The target is the N-terminal of MaoC-like dehydratase domain-containing protein from Rhodospirillales.

Target sequence: MHLFDTIPVGAAFGAQELHLSDALLARWTSLYPDDAPEDGRMPAGMIAVASMRAYSDLVTPRPPGNVHGSQHYEMLRRPALGERLTTTIACAGKELKRDRRWVHFDTETLGEDGTPCFRGRMTVLWAA

Starting binder: MKLRELIVKVKKEDNSVTFTFEGELDDDDASEVIQIMAYMFSNLKKDTETGTFKDYKIKYEKVD

The two are predicted to dock like this:
Amino acid sequence: MHLFDTIPVGAAFGAQELHLSDALLARWTSLYPDDAPEDGRMPAGMIAVASMRAYSDLVTPRPPGNVHGSQHYEMLRRPALGERLTTTIACAGKELKRDRRWVHFDTETLGEDGTPCFRGRMTVLWAA
Amino acid sequence: MKLRELIVKVKKEDNSVTFTFEGELDDDDASEVIQIMAYMFSNLKKDTETGTFKDYKIKYEKVD
Repeated sequence: MHLFDTIPVGAAFGAQELHLSDALLARWTSLYPDDAPEDGRMPAGMIAVASMRAYSDLVTPRPPGNVHGSQHYEMLRRPALGERLTTTIACAGKELKRDRRWVHFDTETLGEDGTPCFRGRMTVLWAA
Repeated sequence: MKLRELIVKVKKEDNSVTFTFEGELDDDDASEVIQIMAYMFSNLKKDTETGTFKDYKIKYEKVD
């Protein structure tokens, strides 16, 4: 269980692959037709798929009741359709303010060639 | 099912964006956060304004 006091700072929790397969893109377009692929590039909203799946699958187990405060994203290169992306996530810092436990996570998503595609930071109010 | 309301404040730059959430957006199910982000990014495609916070009111259903 990743509690506020025990969350390691700096070290990556692991890495997760996201393949921008035809099947995944078809499902995304079916669910979000206004965010369909353009110019052979990843739909804008799938940045959150990469980041949130990494958080959900790698920063586990978590106490129930965590609440998202903010999400920040920087796009460096839009991935191509069919590309295999690799996302890492690490705790960038922890703050205790007025008895509220704030945890900051950094993500970095690399393309198949190892170059960065996008980076993110999540700020989460940690329940325990 | 509960109907929930979320205010999302947006600060948009040339190649980055920050979303700040007012309301309870928990992470019990990553699909809810992903859904909200898909909605937000779709709206950002239509919005050319930069450097200014912009409030979005979102209603969504959380399955208990």

All structures and changes in binding described here are computed predictions, not measurements.

## Candidate 1

Changing the binder by T20H in strand 2 and G23W and D26Q in the following loop is predicted to be neutral. H20 lies closer against target S70 than threonine does, and W23 reaches target W102. Binder F41 meanwhile loses target Y73, so gains and losses may cancel. The starting binder remains the working design.

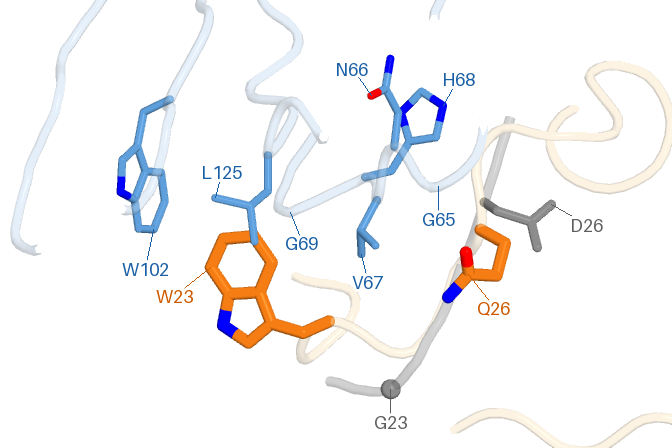
D26Q and G23W with target G65 to G69, W102 and L125; old side chains are gray, new ones orange and target residues blue. In every panel, a dashed line is a polar contact in that particular model; a bond that most other predictions lack is treated as absent in the text.

## Candidate 2

T20I in strand 2, with I36F and S42A in helix 1, is predicted to strengthen binding. F36 gains a glancing contact with target Y32, while positions 20 and 42 remain peripheral. The contacts do not explain the gain, although isoleucine generally suits strands and alanine helices. All three changes enter the working design.

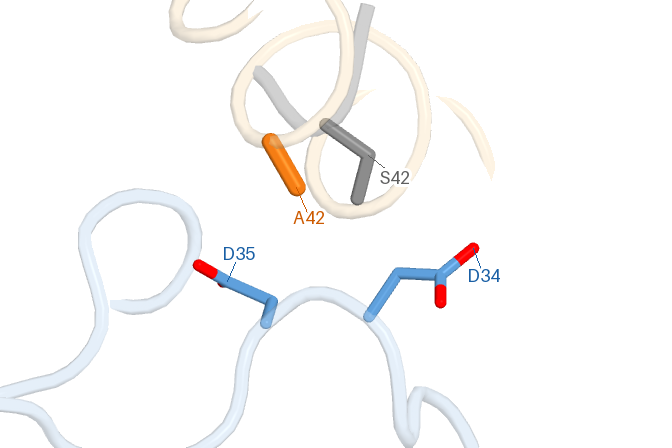
S42A beside target D34 and D35.

## Candidate 3

With F19W and I20H in strand 2 and K46H in the loop after the helix, the candidate scores level with the working design. W19 keeps the backbone hydrogen bond to target Q71 and adds packing there, and H20 rests against target S70. H46 gives up a salt bridge to target D34. Position 19 appears to tolerate a larger aromatic ring, but nothing is carried forward.

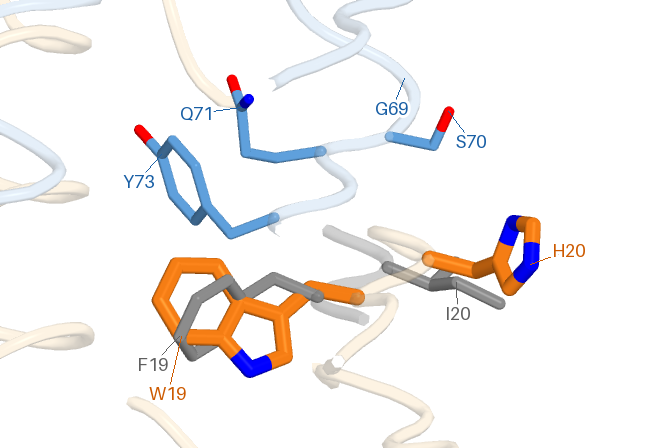
F19W and I20H with target G69, S70, Q71 and Y73.

## Candidate 4

The loop changes K46P and V63I are predicted to be beneficial. Neither new residue holds a contact with the target, and the salt bridge from K46 to target D34 disappears. Elsewhere, binder D27, M37 and F41 gain packing against target H68, M52 and A48, respectively. The effect may be indirect, perhaps through a stiffer loop seating the helix. Both changes are kept.

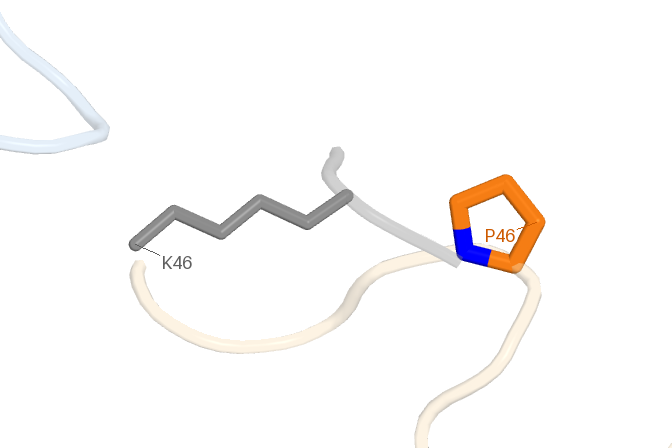
K46P, with the earlier binder overlaid on the new placement.

## Candidate 5

D27Q, M37H and Y39I, all in helix 1, are predicted to weaken binding greatly. Q27 retains hydrogen bonds to target Y55 and H68 but, being uncharged, loses the salt bridge to target R62. H37 lacks methionine's contacts with target M52 and Q71, while I39 gains packing around target W28 and Y32. The lost charge pair is one plausible cause, though it is not isolated. The working design stands.

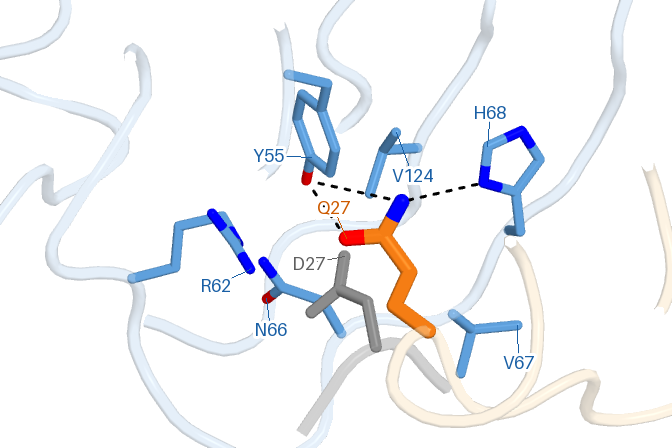
D27Q among target Y55, R62, N66, V67, H68 and V124.

## Candidate 6

A candidate bearing D26N in the loop and D28Y and A38I in helix 1 scores below the working design and is dropped. Y28 loses aspartate's contact with target P64 and its hydrogen bond to the target G65 backbone. The binder shifts, and I38 meets target G45 and Y73, whereas alanine sits against target W28 and Y32. A branched side chain may be too bulky here.

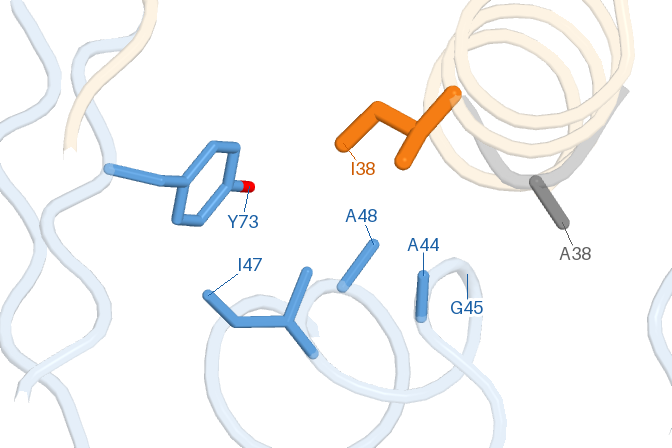
A38I near target G45, A48 and Y73, with the earlier binder overlaid.

## Candidate 7

S16V and F21S in strand 2, with F41H in helix 1, are predicted to be strongly deleterious. V16 still contacts target E74, but S21 loses the ring's packing along target H68 to Q71, and H41 leaves the patch around target A48 and Y73. The strand pairing slips by two residues, so binder V17 bonds to target M75 instead of Y73. One or both phenylalanines probably help hold the register. The changes are discarded.

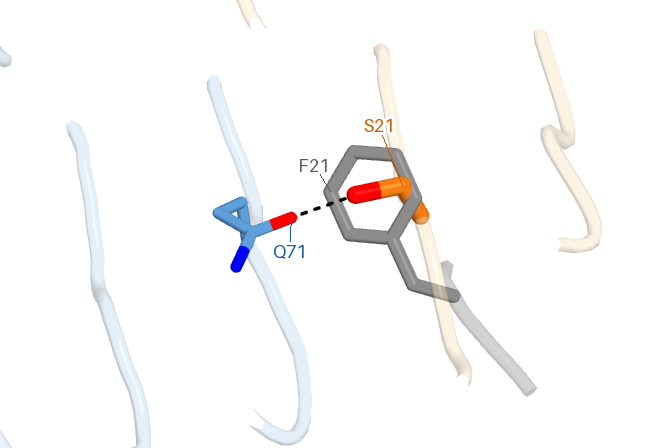
F21S beside target Q71, with the earlier binder overlaid.

## Candidate 8

Combining F19E in strand 2 with the loop changes D26Y and K45I is predicted to weaken binding sharply. E19 preserves the backbone bond to target Q71, and Y26 gains target V67, but I45 cannot form lysine's salt bridge to target D34, and the binder moves. Both that loss and a new charge near the ring of target Y73 could be costly. None of the three is retained.

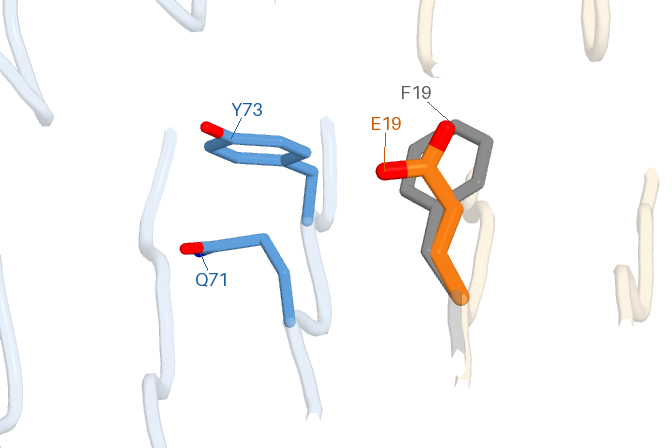
F19E with target Q71 and Y73.

## Candidate 9

With D26Q in the loop and A38K and Y39I in helix 1, the candidate scores far below the working design, which is kept. Q26 stays peripheral, as in the neutral candidate 1, pointing to the helix changes. In a shifted arrangement, K38 lies against target G45 and A48, and I39 takes over the contacts of A38 with target W28 and Y32. A long, charged side chain probably fits poorly against those small nonpolar residues, and removing the tyrosine may also matter.

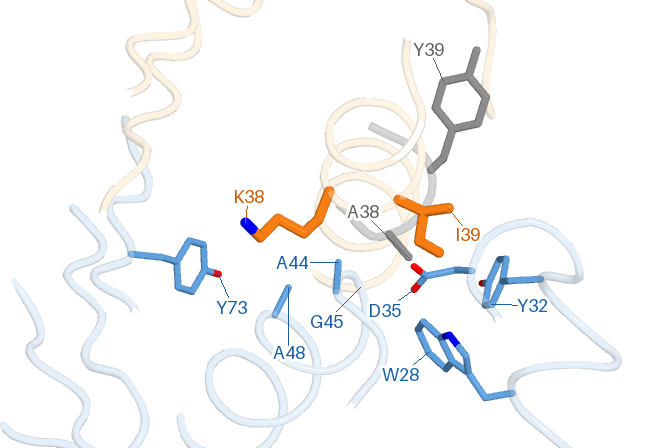
A38K and Y39I with target W28, Y32, D35, G45 and A48, with the earlier binder overlaid.

## Candidate 10

L25Y and K45H, in the loops flanking the helix, are predicted to be highly deleterious. Like leucine, Y25 lies against target H68 and bonds to its backbone. H45, however, loses the salt bridge to target D34. This echoes candidate 8 and suggests that a positive charge suits this acidic spot, although a cost from the larger tyrosine cannot be excluded. Neither change is adopted.

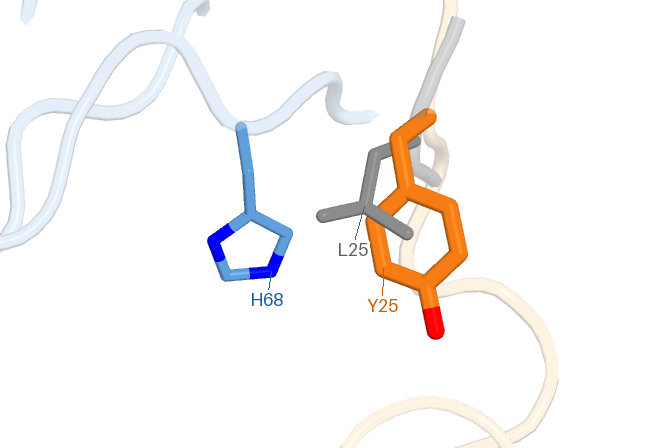
L25Y beside target H68.

## Candidate 11

F21T in strand 2, D26S in the loop and A38D in helix 1 are predicted to weaken binding substantially. T21 replaces broad aromatic packing with hydrogen bonds to the backbone of target H68 and G69. The binder shifts, and D38 meets target G45 and bonds to the backbone of target A48. These bonds probably do not repay losing a ring and stripping water from a carboxylate. The working design is unchanged.

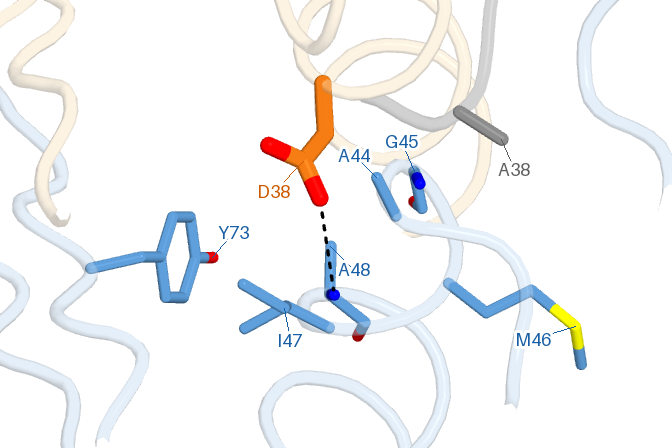
A38D near target A44 to A48 and Y73, with the earlier binder overlaid.

## Candidate 12

The candidate with K12V in strand 1, M37L in helix 1 and D55G in a loop scores above the working design and replaces it. None of the new residues contacts the target consistently, and methionine's contacts with target M52 and Q71 are gone. The binder resettles, with E24, D27 and A30 gaining packing against target V67, N66 and H68, while binder D28 releases target P64 and G65. Similar movements accompany poorer candidates, so the contacts leave this gain unexplained.

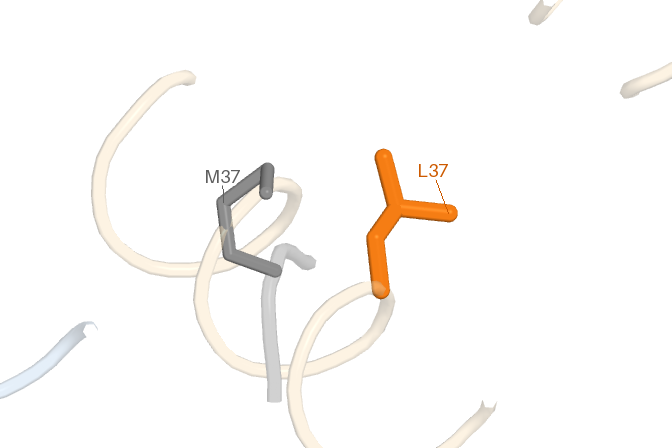
M37L, with the earlier binder overlaid on the new placement.

## Candidate 13

I7T in strand 1, F41T in helix 1 and D64N at the C terminus are predicted to be strongly deleterious. Positions 7 and 64 have no stable target contact, and by now neither does F41. T41 gains contacts with target G45, A48 and Y73, but the binder moves, losing packing from E24, A30 and S31. The phenylalanine may support the binder's fold or the placement of its helix. The changes are not kept.

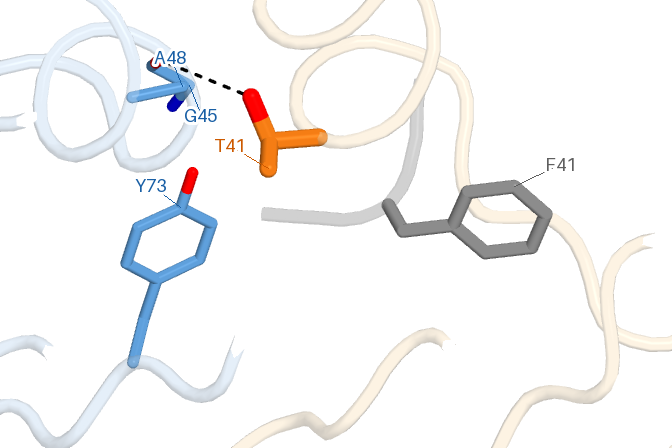
F41T with target G45, A48 and Y73, with the earlier binder overlaid.

## Candidate 14

I7T in strand 1, M40L in helix 1 and L44Y in the next loop are together predicted to be neutral. None of these positions engages the target before or after. The apparent tolerance of I7T suggests that the loss in candidate 13 comes from F41T or, less plausibly, D64N. The working design stays.

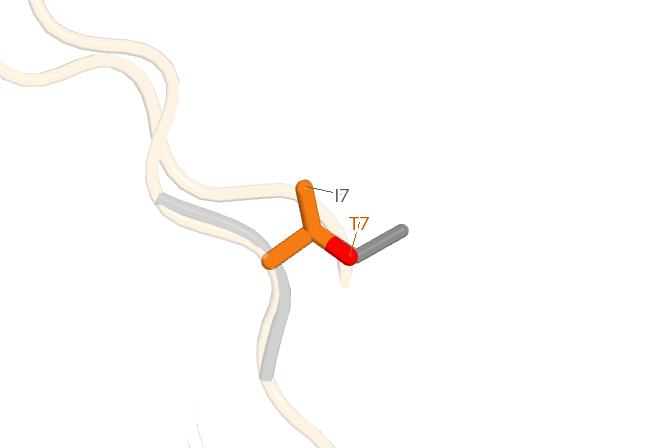
I7T, with no target residue near enough to be drawn.

## Candidate 15

V17A in strand 2, with A30L and E32K in helix 1, is predicted to weaken binding markedly. A17 keeps its backbone bonds but no longer packs against target Y73, and K32 makes no lasting contact. L30 extends beyond target H68 to M52 and Y55, while binder D27 loses its packing with target Y55 and its backbone bond to target N66. Leucine may be crowding the aspartate. The candidate is set aside.

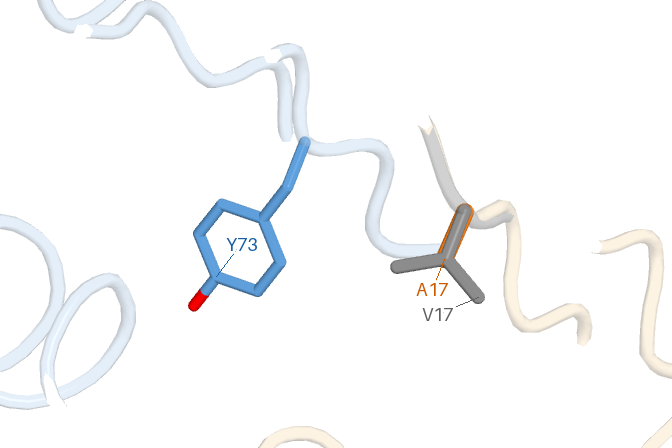
V17A beside target Y73.

## Candidate 16

With F21N in strand 2 and A30M and A42Y in helix 1, the candidate scores far below the working design. N21 trades aromatic packing for a hydrogen bond to target H68, and Y42 adds contact with target I47. M30 reaches target Y55, and binder D27 again loses its packing there. Both the missing ring and crowding at position 30 are plausible causes. No change is carried forward.

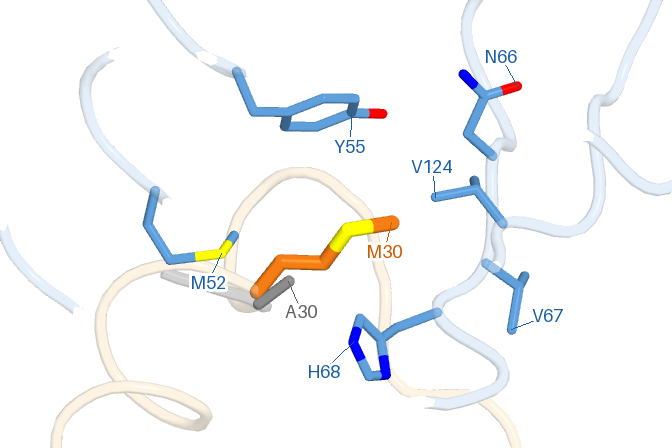
A30M among target M52, Y55, N66, V67, H68 and V124.

## Resulting design

The best design is candidate 12, which carries K12V, T20I, I36F, M37L, S42A, K46P, D55G and V63I and is predicted to bind far more strongly than the starting binder.

Final sequence: MKLRELIVKVKVEDNSVTFIFEGELDDDDASEVIQFLAYMFANLKPDTETGTFKGYKIKYEKID

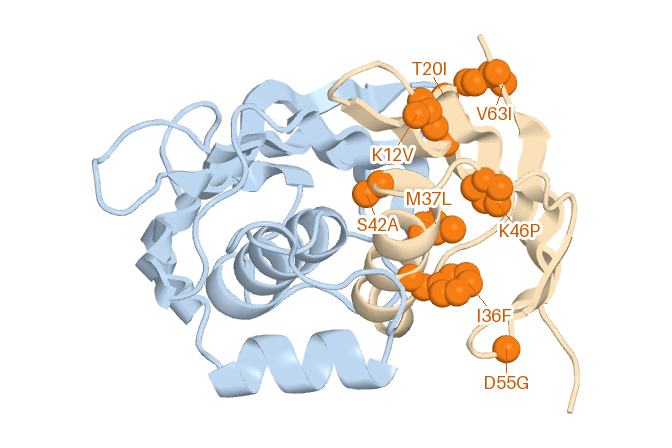
The final complex, with the target pale blue, the binder pale orange and side chains that differ from the start as orange spheres.

## What the predictions favor

The predictions favor a binder that pairs with the target's strand, through backbone bonds from binder N15, V17, F19, F21 and L25 to target M75, Y73, Q71, G69 and H68. Binder D27 adds a salt bridge to target R62 and hydrogen bonds to target Y55 and H68. Along the helix, binder I34 covers target M52 and Y73, while binder Q35, F36 and Y39 cover the area around target W28 and Y32.

Because the changes come in groups, preferences at single positions are inferences. They point to a hydrophobic side chain at binder position 17, aromatics at 19, 21, 39 and 41, an acid at 27, and small residues at 30 and 38. Lysine appears preferable at 45, although, like F41, it holds no target contact in the final model. The predictions disfavor polar replacements for F21 or F41, bulk at 30, and bulk or charge at 38, even where these create new contacts.